Antibody side chains against a ribosomal subunit interface protein

The site on this bacterial ribosomal subunit interface protein is a largely helical surface where lysines and glutamates lie among hydrophobic side chains. A binder has to cover the nonpolar patches while leaving the neighbouring charges either water or a suitable partner.

The target sequence is: MQVQVNIDRSVQGGEKLTEFATSELETSLARFDGWVTRVEVHFTEETAAKGEDLRCAIEARPSGAQPVVVSHHASTAGEACVMAVKKLHKALDTRYSKAHDHKGADSIRHQDAGEPLDDVAEELTGEPLAK

The starting antibody Fv, with heavy and light chains each numbered sequentially, is: VH: EVQLVQSGAEVKKPGESLNISCKASGYTFTDYNIAWVRQLPGKGLEWMGIIELIKSVTRYSPSFQGQVTISADKSISTAYLQWRSLKASDSAVYYCARGGDSPFGLDLWGRGTLVTVSS VL: QSVLTQPPSVSGAPGQRVTISCAGSSSNVFDVFGVYWYQQLPGTAPKLLIYGNNKRPSGVPDRFSGSKSGTSASLAITGLQAEDEADYYCQSAGFDPGITQVFGTGTKVTVL

Co-folded model of the target and the binder:
């Protein structure tokens, strides 16, 4: 997946913000790698209510589908980015599930090598550091 | 109601293992982060690490890397902090806290678990 | 690693204004996420007061306000009340290496 980050001149953070946003997208969207080929991120400063003047807009391009576009306003670029990525992840997850599930839930129960439905796989997300 | 409920106080000896828990209720557990924070007696707050449940990623403070394990069981909405071998210097209060809509701002806190390690 | 330095204590009479400084030792300490502030009342868990430099969560009185300038941040408490006697911590999301959070050294507020 290719990540392109564009930061308006008025937005603070420079290369550190670029590095953070790239890393955030690569880690958060890792399971869509190969399906999502390009992600474009834009940071802008816009006057908004309550001083949430930073906007992060993200366009993701899944293979063979229309782009997914999300955005979020926050008081910092990092918060705007994290929240926009959360929105993107949920939107891509929904679209991925629809593209993958054309038989219904009953067929999933016969595929142990498929998507793990038990929470043991979720517990492993805690990276066993004690090793 | 929205809360984090931590396991009760522990009295342990050096070298013993320990697992303390943090059970979430009243919100979608997997939508948020869970951080662990240590407070030594009479001292300030120390960030230990965080589990980011959407991303399936755990991150540690350099001071705690290799010293503890942070994990979660999503089926029961519970996060864990674990020691393989306790030291007397681990005597402290340990908080779990949720990263909210500002994802590293800890907007919901457990009441803390007092851990006492003495010979 | 980044260190967030706060004064050990500040004090004020009821109704007065107090400020608490939070100074970073690194040029990027408040980059990307800004500053967070927490109140810890005696014998209780911390509570989030400020996020994103100057935003208050629901239920936090507007007499608490935050600001940031470069590597320095400030929490102001106006109309100081007896229940404001607590420890206060700033926090940043450190960027190097990766995302690690750093708490300030803490400030005890005493109401005279």

All structures and effects on binding described here come from computation, not experiment. Each mutant is made from, and compared with, the best design so far, called the reference.

The first swap is heavy Ile51→Val, at a CDR-H2 position with no lasting contact with the target. The mutant's predicted binding parallels that of the reference. Valine makes no steady contact either, so trimming a carbon here probably changes little that the target encounters.

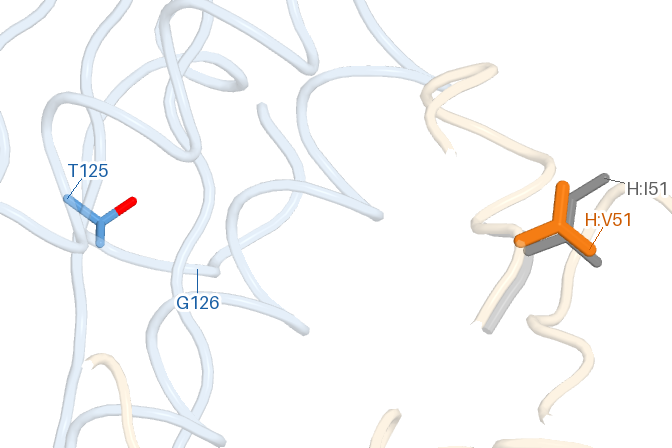
Heavy Ile51→Val near target Thr125 and Gly126, with the old side chain gray, the new one orange and target residues blue, as in all the close-ups. Each close-up shows one of several predicted models, with close polar atoms joined by dashes; the text goes by what most predictions agree on, which may be fewer bonds.

Heavy Ile54→Leu + light Asn28→Gln alters both chains. Ile54, in CDR-H2, rests against target Lys86 and His89, while Asn28, in CDR-L1, grazes target Lys16. For predicted binding, the pair is inconsequential. The pose shifts, but each new residue keeps the same partners, as might be expected when side-chain chemistry is conserved.

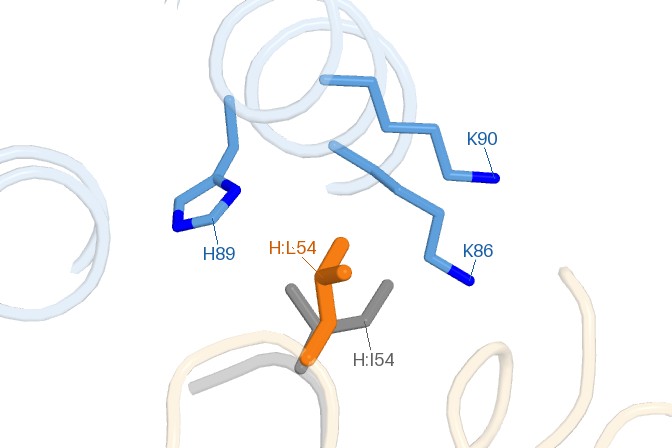
Heavy Ile54→Leu beside target Lys86, His89 and Lys90.

Light Gly34→Arg puts a long, charged side chain in CDR-L1, where glycine just brushes target Thr76. Predicted binding falls steeply. The mutant cannot be placed on the target with confidence, so its contacts are unknown. There may be too little room for arginine, or the loop may need a backbone shape that glycine adopts more easily.

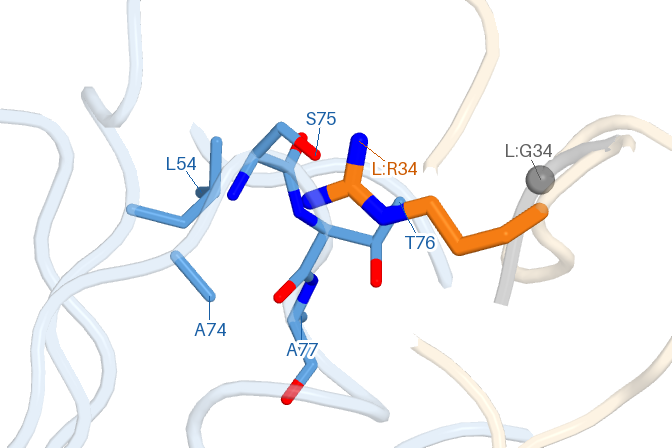
Light Gly34→Arg with target Leu54 and the stretch from Ala74 to Ala77.

Heavy Ile51→Ser returns to the isoleucine that has no steady partner on the target. This mutant should bind about as well as the reference. Serine also stays out of the interface. Together with valine, it suggests that size and polarity here matter little to modelled binding, although their effect on antibody stability is a separate question.

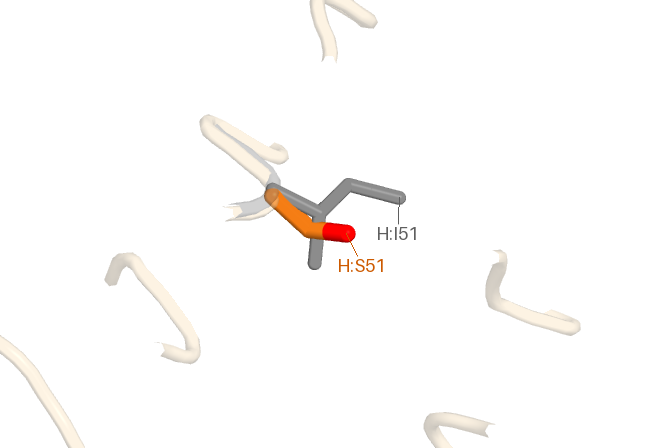
Heavy Ile51→Ser, with no target residue near enough to be drawn.

Light Gly34→Phe + Tyr51→Thr changes the glycine beside target Thr76 and a framework tyrosine in faint contact with target Glu79. Against the reference, the mutant loses heavily on predicted affinity. Again, no reliable pose emerges. The threonine's share cannot be separated out, but both mutants with bulk at light 34 fare badly, which points to crowding or loop distortion.

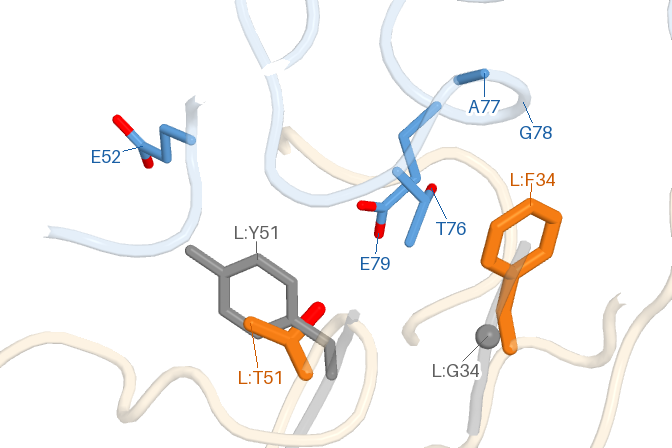
Light Gly34→Phe + Tyr51→Thr with target Glu52 and the stretch from Thr76 to Glu79.

Heavy Asp31→His replaces a CDR-H1 carboxylate that forms a salt bridge with target Lys90. In the model, the mutant's binding matches the reference's. Histidine gives up the bridge and only skims target Lys86, while heavy Glu52 is no longer close to the like charge of target Glu24. These changes may cancel, or the bridge may simply be worth little.

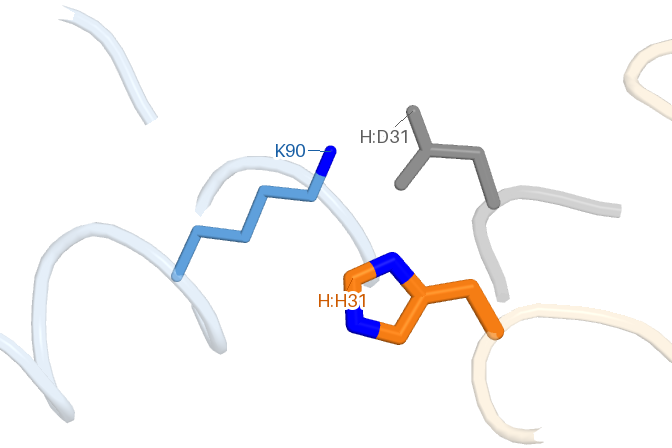
Heavy Asp31→His beside target Lys90.

Light Phe33→Met exchanges a rigid ring for a flexible chain in CDR-L1, where phenylalanine lies against target Phe20, Gly78 and Val82. The swap is predicted to benefit binding, and the mutant becomes the reference. Methionine keeps only the Phe20 contact, but the pose shifts and the heavy chain gains ground. Heavy Arg59 forms a salt bridge with target Glu24, heavy Lys55 meets target His89, and heavy Ile54 makes a backbone hydrogen bond to that histidine. The more pliable side chain probably lets the whole antibody settle better.

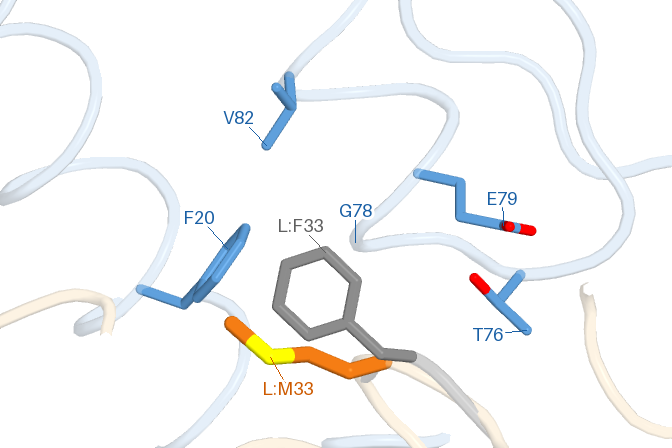
Light Phe33→Met among target Phe20, Thr76, Gly78, Glu79 and Val82.

Light Gly52→Leu adds a side chain in CDR-L2, where the glycine backbone hydrogen-bonds to target Ser75. Predicted binding moves downward. Leucine presses against target Thr76 and Glu79 in place of that bond. Across the interface, heavy Asp31 loses its bridge to target Lys90 and heavy Ile54 its bond to target His89. The added bulk seems to disturb the fit more than its new packing repays.

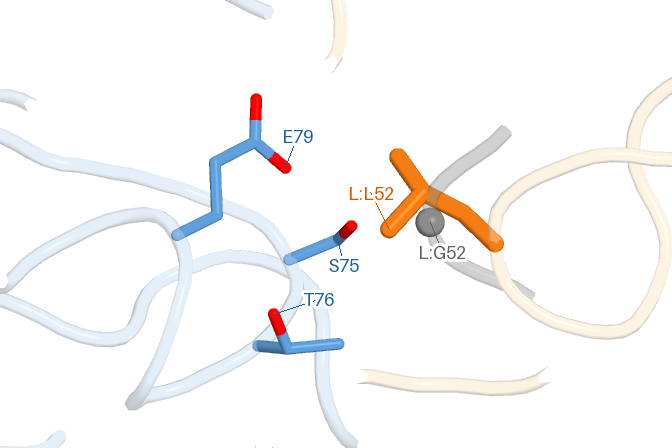
Light Gly52→Leu beside target Ser75, Thr76 and Glu79.

Heavy Ile54→Asp + Lys55→Ile rewrites the tip of CDR-H2. Ile54 contacts target Lys86 and His89, while Lys55 pairs with target Glu24, hydrogen-bonds to Ser28 and leans on His89. The mutant should bind more tightly than the reference, and takes its place. In a shifted pose, Asp54 forms a salt bridge with target Lys86, and Ile55 nestles against Ser28, Lys86 and His89. Heavy Asn33 and Glu52 also engage Lys86, while heavy Asp31 lets go of it and of Lys90. A more acidic loop plausibly suits this basic patch, but neither swap can be credited alone.

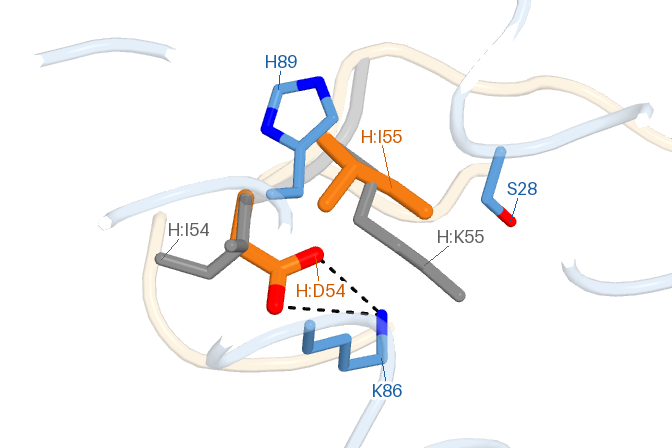
Heavy Ile54→Asp + Lys55→Ile with target Ser28, Lys86 and His89.

Heavy Arg59→Val shortens the CDR-H2 residue that now bridges to target Glu24 and hydrogen-bonds to Ser28. Against the reference, the mutant loses on predicted affinity. Valine holds no lasting contact with the target. It lacks both reach and positive charge, which likely matters all the more now that heavy 55 no longer offers Glu24 a lysine.

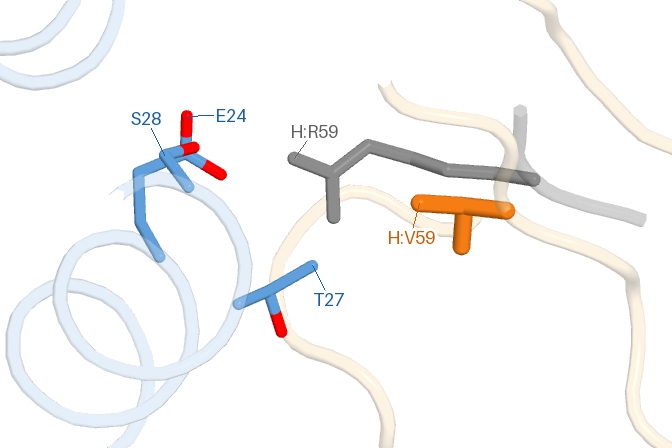
Heavy Arg59→Val facing target Glu24, Thr27 and Ser28.

Heavy Asp54→Ser + light Phe95→Trp acts at both ends of the site. Asp54 pairs with target Lys86, and Phe95, in CDR-L3, covers target Lys16, Glu19 and Phe20. The mutant's computed binding is on a par with the reference's. Serine only grazes target His89, and tryptophan keeps just Lys16. Heavy Asn33, Glu52 and Ile55 also release Lys86, though the backbone of heavy Asp31 bonds to it. The contacts do not explain why so much loss costs so little, and one swap could be masking the other.

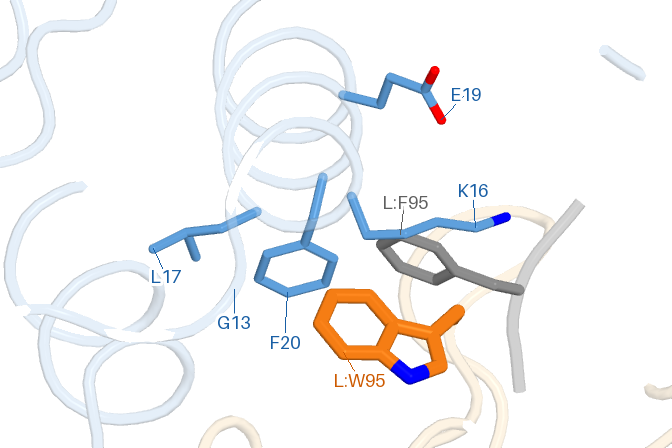
Light Phe95→Trp among target Gly13, Lys16, Leu17, Glu19 and Phe20.

Heavy Glu52→Tyr replaces a CDR-H2 acid that bridges to target Lys86 but also sits near the like charge of target Glu24. The predicted benefit to binding is large, and this mutant is the new reference. Tyrosine hydrogen-bonds to Glu24 and lays its ring against both Glu24 and Lys86. The pose shifts, bringing heavy Asp54 into a further salt bridge with target Lys90 and heavy Ile55 against the same lysine. The gain probably comes from turning a repulsion into a hydrogen bond while Asp54 still balances the positive charge of Lys86.

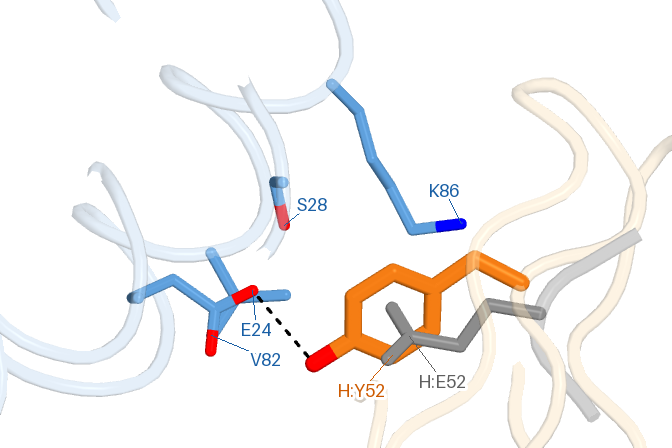
Heavy Glu52→Tyr among target Glu24, Ser28, Val82 and Lys86.

Heavy Asp54→Tyr puts a ring where the aspartate now pairs with target Lys86 and Lys90. The direction of predicted binding is downward. Tyr54 hydrogen-bonds to target Ser28 and lies against Lys86 and His89, but the salt bridges are gone. Heavy Tyr52 also loses its packing against Glu24 and Lys86, and heavy Asn33 its bond to Lys86. Since serine was tolerated here in an earlier double mutant, bulk that unsettles the neighbours may matter as well as lost charge.

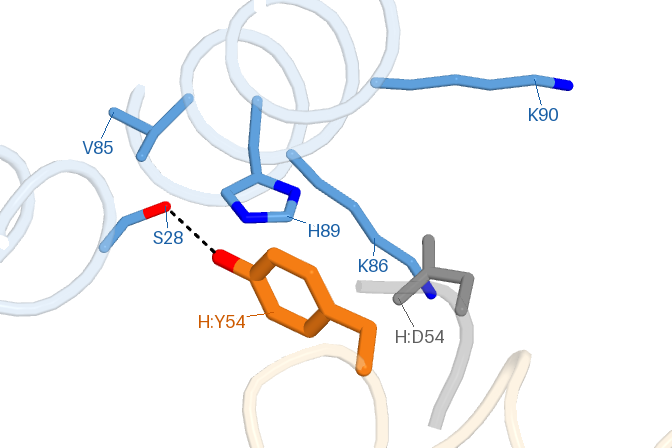
Heavy Asp54→Tyr with target Ser28, Val85, Lys86, His89 and Lys90.

Light Phe95→Leu removes the CDR-L3 ring that, in the current pose, rests against target Lys16. The mutant should bind more weakly than the reference. Leucine still reaches Lys16, but light Asn28 loses that lysine and its hydrogen bond to the backbone of target Gly13, and light Ile99 parts from target Glu19. A broad ring may brace these neighbouring loops, which would fit the tolerance of tryptophan in the earlier double mutant.

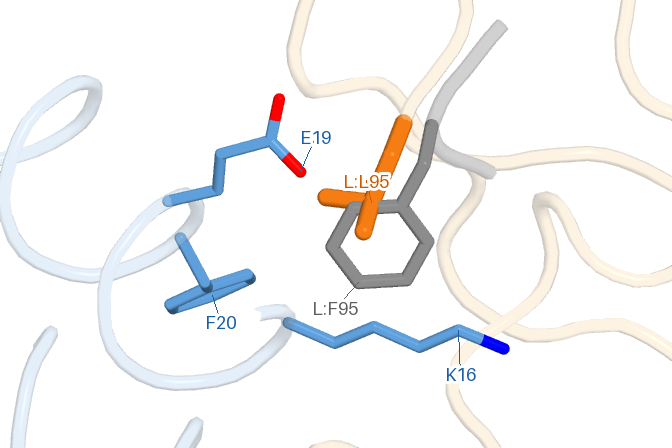
Light Phe95→Leu beside target Lys16, Glu19 and Phe20.

The best design overall carries heavy Glu52→Tyr + Ile54→Asp + Lys55→Ile together with light Phe33→Met. It is predicted to bind far better than the starting antibody, and its interface is modelled with confidence.

Its sequence is: VH: EVQLVQSGAEVKKPGESLNISCKASGYTFTDYNIAWVRQLPGKGLEWMGIIYLDISVTRYSPSFQGQVTISADKSISTAYLQWRSLKASDSAVYYCARGGDSPFGLDLWGRGTLVTVSS VL: QSVLTQPPSVSGAPGQRVTISCAGSSSNVFDVMGVYWYQQLPGTAPKLLIYGNNKRPSGVPDRFSGSKSGTSASLAITGLQAEDEADYYCQSAGFDPGITQVFGTGTKVTVL

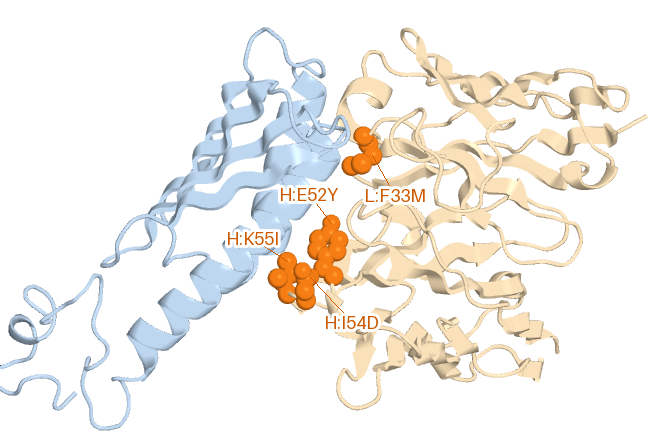
The whole final complex, with the target pale blue, the binder pale orange and side chains that differ from the start as orange spheres.

The predictions favor a CDR-H2 that answers each of the target's charges in turn. Heavy 52 suits a neutral ring that can hydrogen-bond to target Glu24, and heavy 59 a long, positive side chain that reaches the same acid. A small acid at heavy 54 meets target Lys86 and Lys90, beside a hydrophobic residue at heavy 55, although those swaps arrived together. Heavy Pro103 and Phe104, never varied, cover target Val82.

On the light chain, the predictions favor flexible methionine at 33 against target Phe20, which light Val32 and Ile99 also cover, and an aromatic ring at 95 against target Lys16. They argue against bulk in place of the glycines at light 34 and 52, an acid at heavy 52, a short nonpolar residue at heavy 59 and a large ring at heavy 54. Heavy 31 and 51 appear tolerant of the swaps tried.